User: The target is the phage head closure protein from Myroides.

Target sequence: MAVRKPYIGQMDRKIKILKVVNSKDRVGQEKSIIEVYSEPWAKLHSDFGSEDIDMAVMSSVSRVYVIRWRSDIERDGFKMLIEDCGVRYNVVSVSQLGRRSHLILKCVNEQ

Starting nanobody, numbered sequentially: DVQLQASGGGSVQAGGSLRLSCVASQNTISKYVMGWYRQVPGSQRERVALITNDAAFYAGSVEGRFTISRDNAKNSIYLQMNNLKPEDSAVYYCRADRRWLYWGQGTQVTVSS

Structure prediction before any mutation:
Amino acid sequence: MAVRKPYIGQMDRKIKILKVVNSKDRVGQEKSIIEVYSEPWAKLHSDFGSEDIDMAVMSSVSRVYVIRWRSDIERDGFKMLIEDCGVRYNVVSVSQLGRRSHLILKCVNEQ
Amino acid sequence: DVQLQASGGGSVQAGGSLRLSCVASQNTISKYVMGWYRQVPGSQRERVALITNDAAFYAGSVEGRFTISRDNAKNSIYLQMNNLKPEDSAVYYCRADRRWLYWGQGTQVTVSS
């Protein structure tokens, strides 16, 4: 059960990486602002054609995305959100795939 | 919509324990990814823990010391904080995530050395 490095054509899904910034509105109430941080091309792990991907192997994660390596996402991605086709997920794990090649983003939501 | 009420903060000595509670109303928590976040003045809120119906996830700085739990029958989540350190001092917030993000009011945790 291994996520393999994608070829360029396999990264065919554009996702939004979002960050949450807390602020106050005009009347002083707490509110969250969700900002688009980045819109990288990604591979959805189930789109790699691997028979190894299944819900039991993913444990409790809903989605696994692979993007090109970026130091900022490696450092901070675990506290961000992903939006993909209007569905929002919490990033719960960021790990390298290869040395500075790609990042694996494990994500959860409740559907 | 969901409304959240956090409680259980207080002052403790380093090495002590506290348990935070977050009670939801207007909707059941089983529909949401639930979490605890904390904030010190001048910083953004940082995630401490998340819990789904299936699993819990922790920030590295609290793993092994904090435990998030979910009780759907009481419509509540909890954060058991053990071996507290001064750097855990913060205002703690619970959050419910689905289509929208809903925050509870903060509860202050102060850990003195």
């Amino acid at each position: 059960m291994a996520v393999r490095k994608p070829y360029i054509g396999q990264m065919d899904r554009k996702i939004k990486i979002l960050k949450v910034v807390n602020s106050k509105d005009r009347v002083g109430q707490e509110k969250s602002i969700i900002e688009v941080y980045s819109e990288p091309w990604a591979k959805l792990h189930s789109d790699f054609g691997s028979e190894d991907i299944d819900m039991a192997v993913m444990s409790s994660v809903s989605r696994v995305y692979v993007i090109r390596w970026r130091s900022d996402i490696e450092r901070d991605g675990f506290k961000m959100l992903i939006e993909d086709c209007g569905v929002r997920y919490n990033v719960v794990s960021v790990s390298q795939l290869g040395r500075r090649s790609h990042l694996i983003l494990k994500c959860v939501n409740e559907q | 919509d969901v409304q959240l009420q956090a409680s259980g903060g207080g002052s403790v000595q380093a090495g002590g324990s506290l348990r935070l509670s977050c009670v939801a109303s207007q909707n059941t928590i089983s529909k949401y990814v639930m979490g605890w976040y904390r904030q010190v003045p001048g910083s953004q809120r940082e995630r401490v823990a998340l819990i789904t119906n299936d699993a819990a996830f922790y920030a590295g700085s609290v793993e092994g010391r904090f435990t998030i739990s979910r009780d759907n029958a009481k419509n509540s989540i909890y954060l058991q904080m053990n071996n507290l350190k001064p750097e855990d001092s913060a205002v703690y917030y619970c959050r419910a995530d689905r289509r929208w993000l809903y925050w509870g009011q903060g509860t202050q945790v102060t850990v003195s050395s």

The structures and binding effects discussed here are all computed, not measured.

The first trial is Ala55Gly+Leu101Phe. In the binder, Ala55 of CDR2 grazes the target's Ser60, and Leu101 of CDR3 packs against its Val20 and Ile34. What happens?

Model: The variant ranks far lower, with no reliable pose. A looser loop or a crowding ring could be responsible.

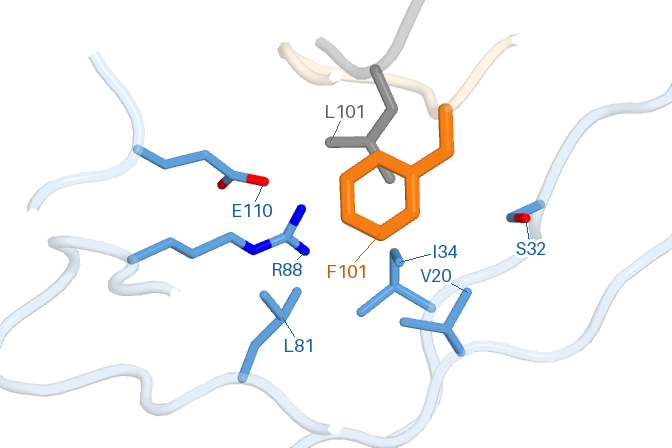
Leu101Phe near target Val20, Ser32 and Ile34, with old side chains gray, new ones orange and target residues blue. Here and below, any dashes link polar atoms that lie close in one sampled model; the text counts only contacts that most of the models share.

User: What about Phe57Leu? This CDR2 ring rests on the target's Ser60, Val92 and Val108.

Model: Predicted affinity falls sharply, and no dependable complex emerges. Leucine is also hydrophobic, but its shape may suit this patch less well.

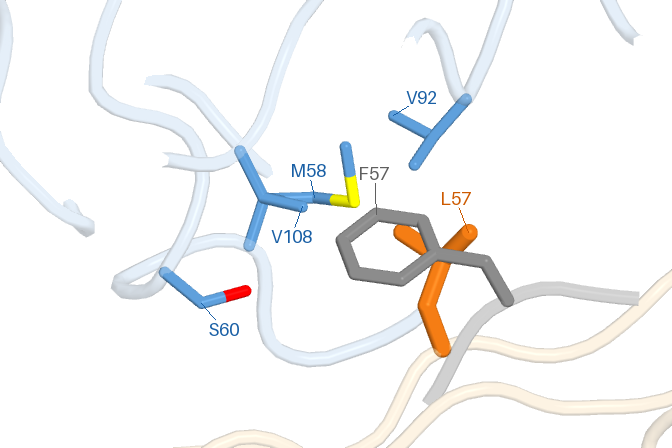
Phe57Leu beside target Ser60, Val92 and Val108.

User: Met34Leu+Asp54Val changes CDR1 and CDR2 residues that have no steady target contact.

Model: It is computed to be strongly unfavorable, and its placement is uncertain. Contacts don't explain this; the loops' shape may be affected.

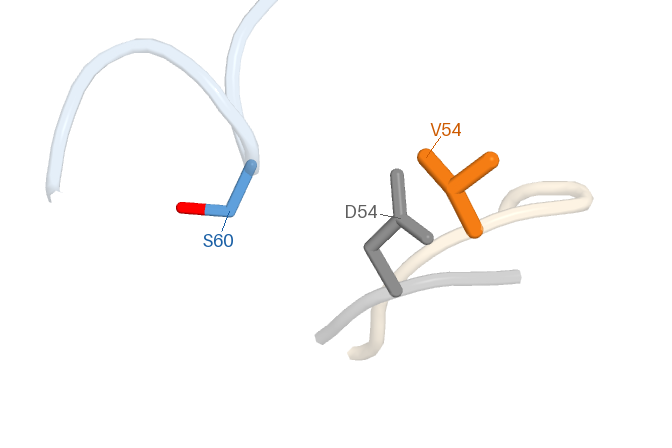
Asp54Val near target Ser60.

User: And Arg99Asn, in CDR3, where the backbone hydrogen-bonds to the target's Arg88?

Model: The ranking is essentially unchanged, and the parent sequence stays. Asn99 only brushes Arg88, so the arginine side chain seems dispensable.

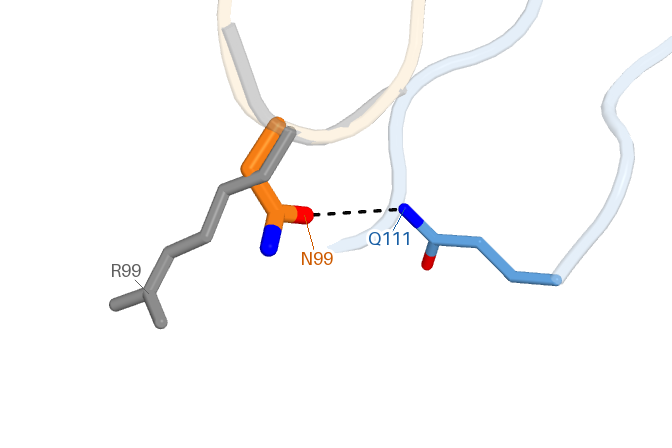
Arg99Asn with target Gln111.

User: Asp54Ser+Phe57Tyr changes the contact-free aspartate and the ring on the target's Ser60, Val92 and Val108.

Model: It is far inferior by the score, without a trustworthy pose. A hydroxyl may sit poorly against valines, though the serine could also contribute.

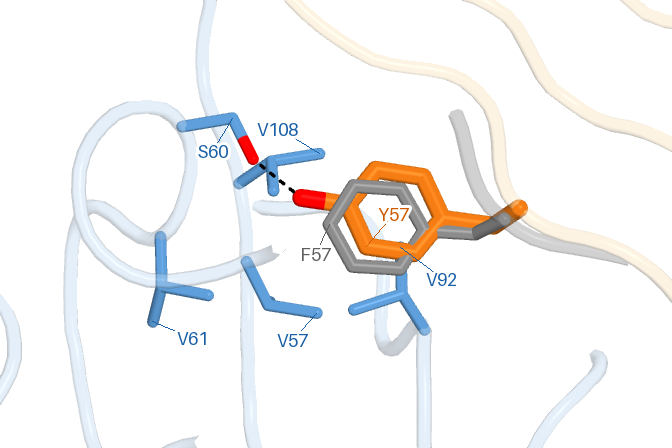
Phe57Tyr near target Ser60, Val92 and Val108.

User: Next is Leu50Thr+Thr52Tyr, in CDR2. Leu50 lies against the target's Asn90, and Thr52 against its Val108.

Model: This is expected to hurt badly, and the binder finds no clear position. Threonine may cover too little, or tyrosine may need too much room.

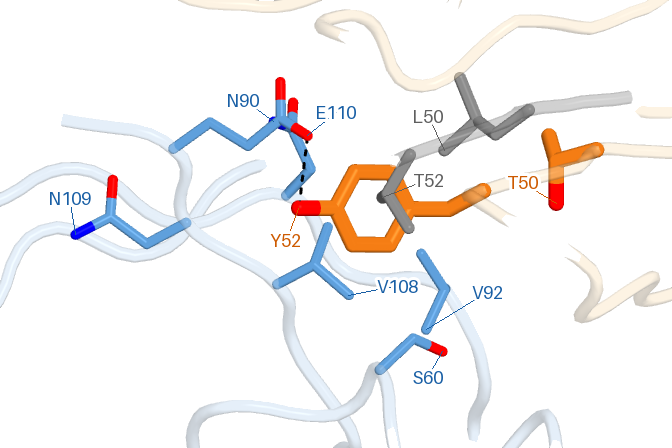
Leu50Thr+Thr52Tyr near target Asn90, Val92 and Val108.

User: How does Tyr32Ser fare? This CDR1 tyrosine only skims the target's Glu110.

Model: It ranks higher and becomes the parent sequence. Ser32 has no steady contact, but the binder's Gln44 now hydrogen-bonds to target Lys79, Trp100 packs on target Ile33, and Leu101 pairs backbones with target Ser32. The binder's Val33 loses its contact with Asn109, and Asn53 its hydrogen bond to Glu110. Removing the ring probably lets the binder settle differently.

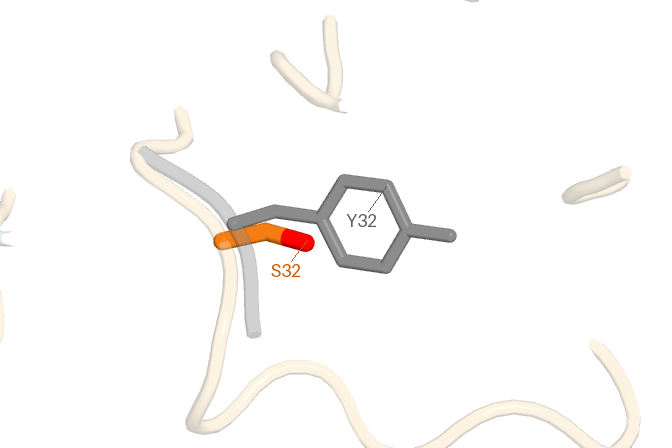
Tyr32Ser, with the old binder laid onto the new pose and no target residue close enough to draw.

User: Now Asp54Lys+Asp97Glu. Asp54 has no steady partner, while Asp97 in CDR3 hydrogen-bonds to the target's Asn90.

Model: Predicted affinity rises, and both substitutions are carried forward. Glu97 keeps that bond and adds packing and a salt bridge with target Arg88, plausibly through its longer reach. Lys54 packs on target Gln111, and Val33 regains Asn109. Either substitution could account for the gain.

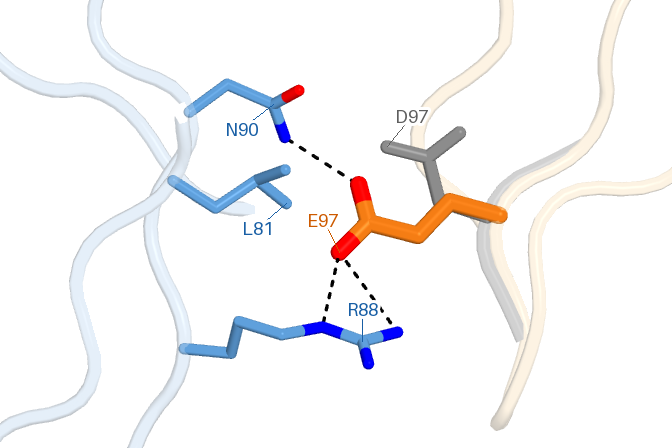
Asp97Glu with target Leu81, Arg88 and Asn90.

User: What of Phe57Ala+Leu101Thr? Phe57 covers the target's Ser60, Val92 and Val108; Leu101 touches its Val20, Ile34 and Ser32, with a backbone bond to the last.

Model: The pair ranks much lower and yields no credible pose. Shrinking both side chains probably removes too much hydrophobic packing.

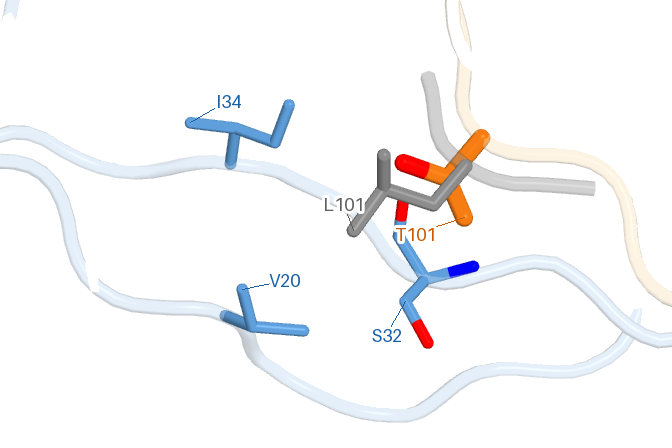
Leu101Thr laid onto the earlier design's pose, by target Val20, Ser32 and Ile34.

User: Lys31Ser+Val33Ile is in CDR1, where Lys31 grazes the target's Glu110 and Val33 packs on its Asn109 and Glu110.

Model: It is computed to be unfavorable. Both positions keep their contacts, while Trp100 loses target Ile33. The cause is unclear, though removing a positive charge near Glu110 may matter.

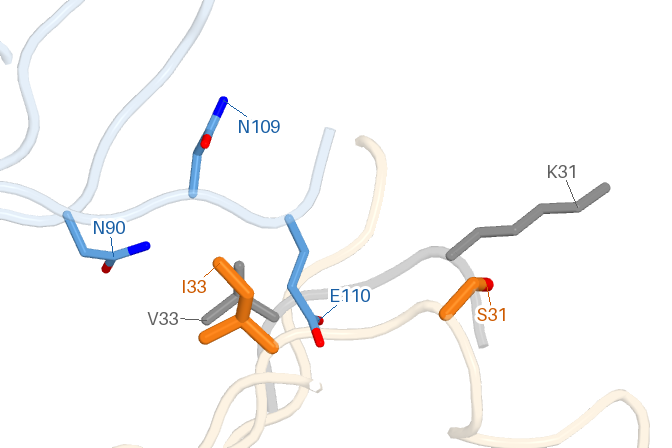
Lys31Ser+Val33Ile near target Asn109 and Glu110.

User: And Glu97Leu+Trp100Ala? Glu97 engages the target's Arg88 and Asn90, and Trp100 lies across its Lys31, Ile33 and Ile34.

Model: Predicted affinity drops steeply. Leu97 only brushes target Leu81 and Asn90, Ala100 has no steady contact, and Arg98 loses its backbone bond to Arg88. Small gains elsewhere apparently cannot replace a salt bridge and a broad aromatic surface.

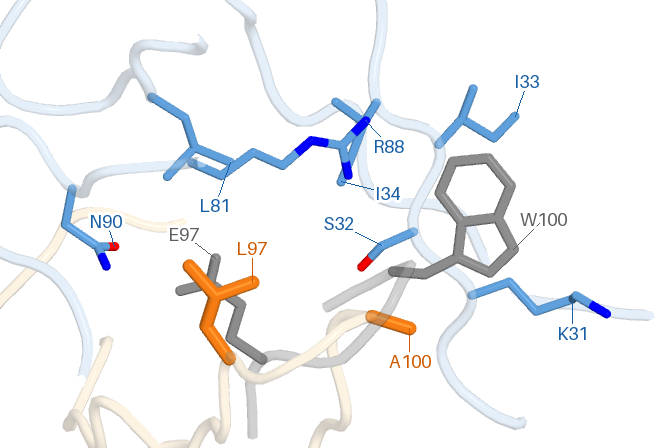
Glu97Leu+Trp100Ala with target Lys31, Ile33, Ile34, Arg88 and Asn90.

User: Leu50Tyr+Lys54Val alters the residues packing on the target's Asn90 and Gln111, respectively.

Model: This ranks far below the parent sequence, with no convincing pose. Both positions have now changed in several unfavorable pairs, but never alone, so the cause stays open.

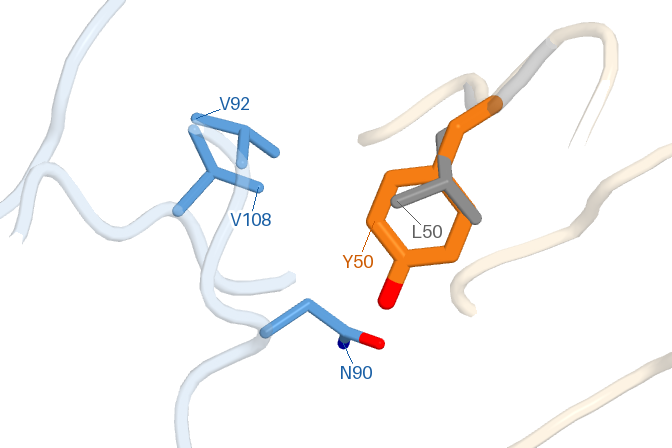
Leu50Tyr laid onto the earlier design's pose, by target Asn90, Val92 and Val108.

User: Then Phe57Trp+Arg99Gln. Phe57 sits on the target's Ser60, Val92 and Val108, and Arg99's backbone bonds to its Arg88.

Model: The pair is superior by the score and forms the new parent sequence. Trp57 packs only on Val92, and Gln99 keeps the backbone bond. The binder's Leu4 gains a backbone hydrogen bond to target Gln29, while Glu97 loses packing on Arg88 but keeps the salt bridge. The broader ring or less positive charge near Arg88 might help; neither is isolated.

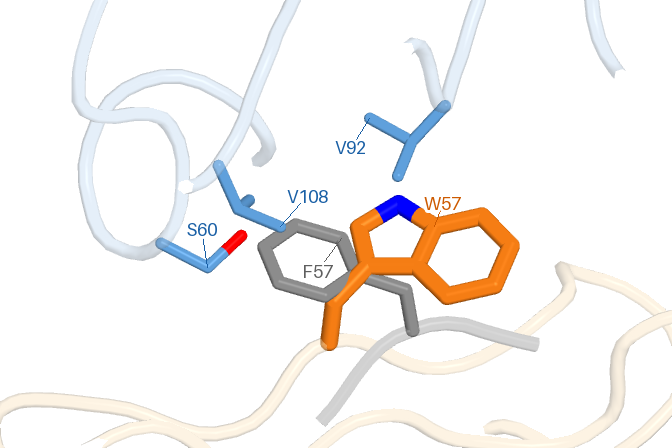
Phe57Trp beside target Ser60, Val92 and Val108.

User: What about Trp57Val+Leu101Tyr? Trp57 touches the target's Val92, and Leu101 its Val20, Ser32 and Ile34.

Model: It is expected to hurt. Val57 still meets Val92, and Tyr101 adds target Leu81. However, three binder–target contacts disappear: Leu4 with Gln29, Arg95 with Asn90, and Trp100 with Ile34. Either substitution may shift the binder.

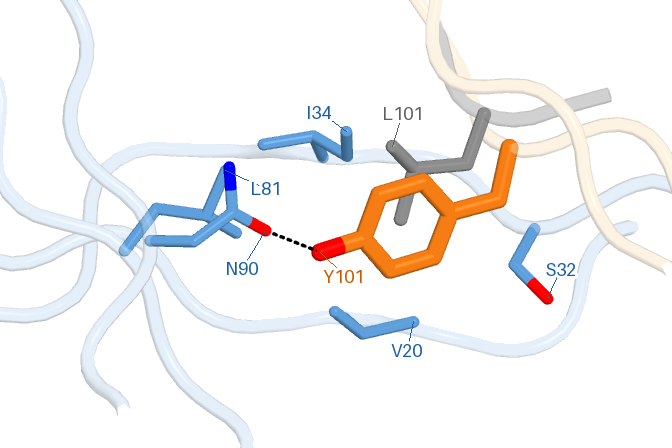
Leu101Tyr with target Val20, Ser32, Ile34 and Leu81.

User: And Leu101Phe alone, replacing that same leucine on the target's Val20, Ser32 and Ile34?

Model: It ranks lower. Phe101 keeps those contacts and reaches target Leu81, and Lys54 hydrogen-bonds to target Gln111's backbone, but Leu4 loses Gln29 and Leu50 loses Asn90. The ring seems to fit only by disturbing contacts elsewhere.

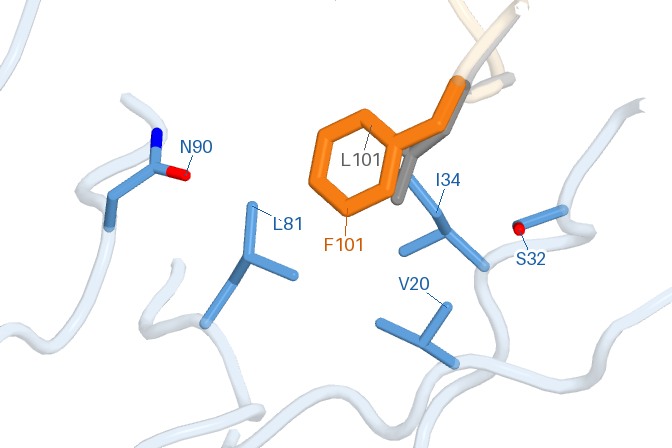
Leu101Phe among target Val20, Ser32, Ile34 and Leu81.

User: Lys31Asp+Leu101Phe changes that leucine along with the lysine skimming the target's Glu110.

Model: Predicted affinity falls. Asp31 still skims Glu110, Phe101 again reaches Leu81, and the binder's Asp1 gains a salt bridge with target Lys31. Leu4 loses Gln29 and Trp100 loses Ile34. The ring alone could explain the decline.

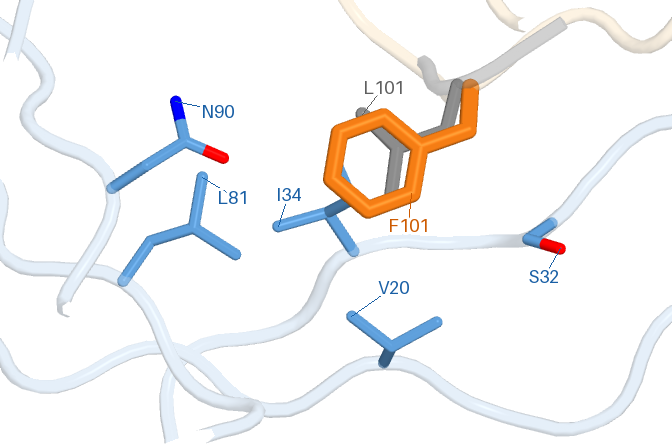
Leu101Phe near target Val20, Ile34, Leu81 and Asn90.

User: How about Val33Phe+Leu101Phe? Val33 packs on the target's Asn109 and Glu110, and Leu101 on its Val20, Ser32 and Ile34.

Model: It is computed to be very unfavorable, with no reliable pose. Phe101 alone keeps a pose, so the added ring at 33 probably crowds the interface.

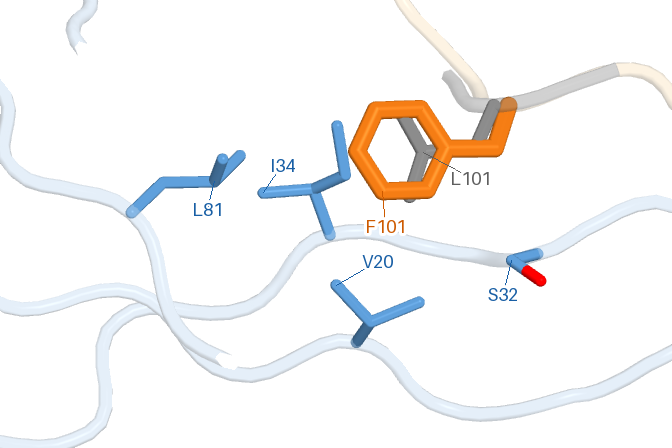
Leu101Phe by target Val20, Ser32, Ile34 and Leu81.

User: Which design is best overall?

Model: The one carrying Tyr32Ser+Asp54Lys+Phe57Trp+Asp97Glu+Arg99Gln. It ranks far above the start, and its predicted interface is moderately confident.

Its sequence: DVQLQASGGGSVQAGGSLRLSCVASQNTISKSVMGWYRQVPGSQRERVALITNKAAWYAGSVEGRFTISRDNAKNSIYLQMNNLKPEDSAVYYCRAERQWLYWGQGTQVTVSS

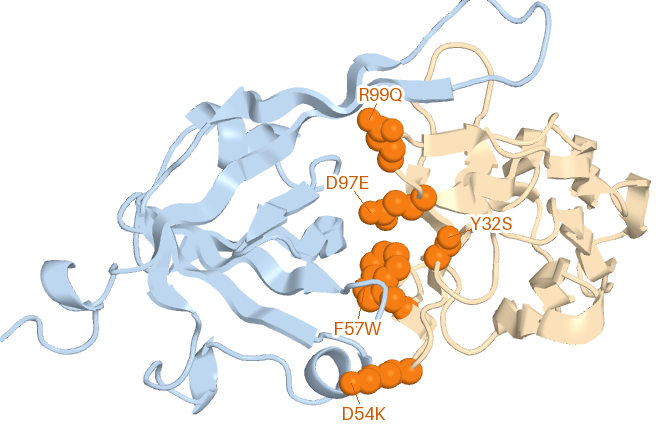
The final complex, target pale blue and binder pale orange, with side chains that differ from the start as orange spheres.

User: What does this target want from a binder?

Model: The predictions favor a CDR3 that combines hydrophobic and polar contacts. Trp100 covers the target's Lys31, Ile33 and Ile34, Leu101 packs on its Val20 and Ile34 while pairing backbones with Ser32, and Glu97 reaches its Arg88 and Asn90. Position 99 bonds through its backbone and tolerates a neutral amide.

In the other loops, they favor a small serine at 32, valine at 33 against target Asn109 and Glu110, Leu50 on Asn90, Lys54 on Gln111, and tryptophan at 57 on Val92. The binder's framework also contributes, with Arg45 forming a salt bridge to target Glu30, and Gln44, Arg47 and Trp103 supplying hydrogen bonds.

They disfavor phenylalanine at 101 and leucine at 57, each tested alone. Evidence from paired substitutions is less certain, but argues against rings at 33, 50 and 52, valine at 54, and giving up Glu97 and Trp100 together.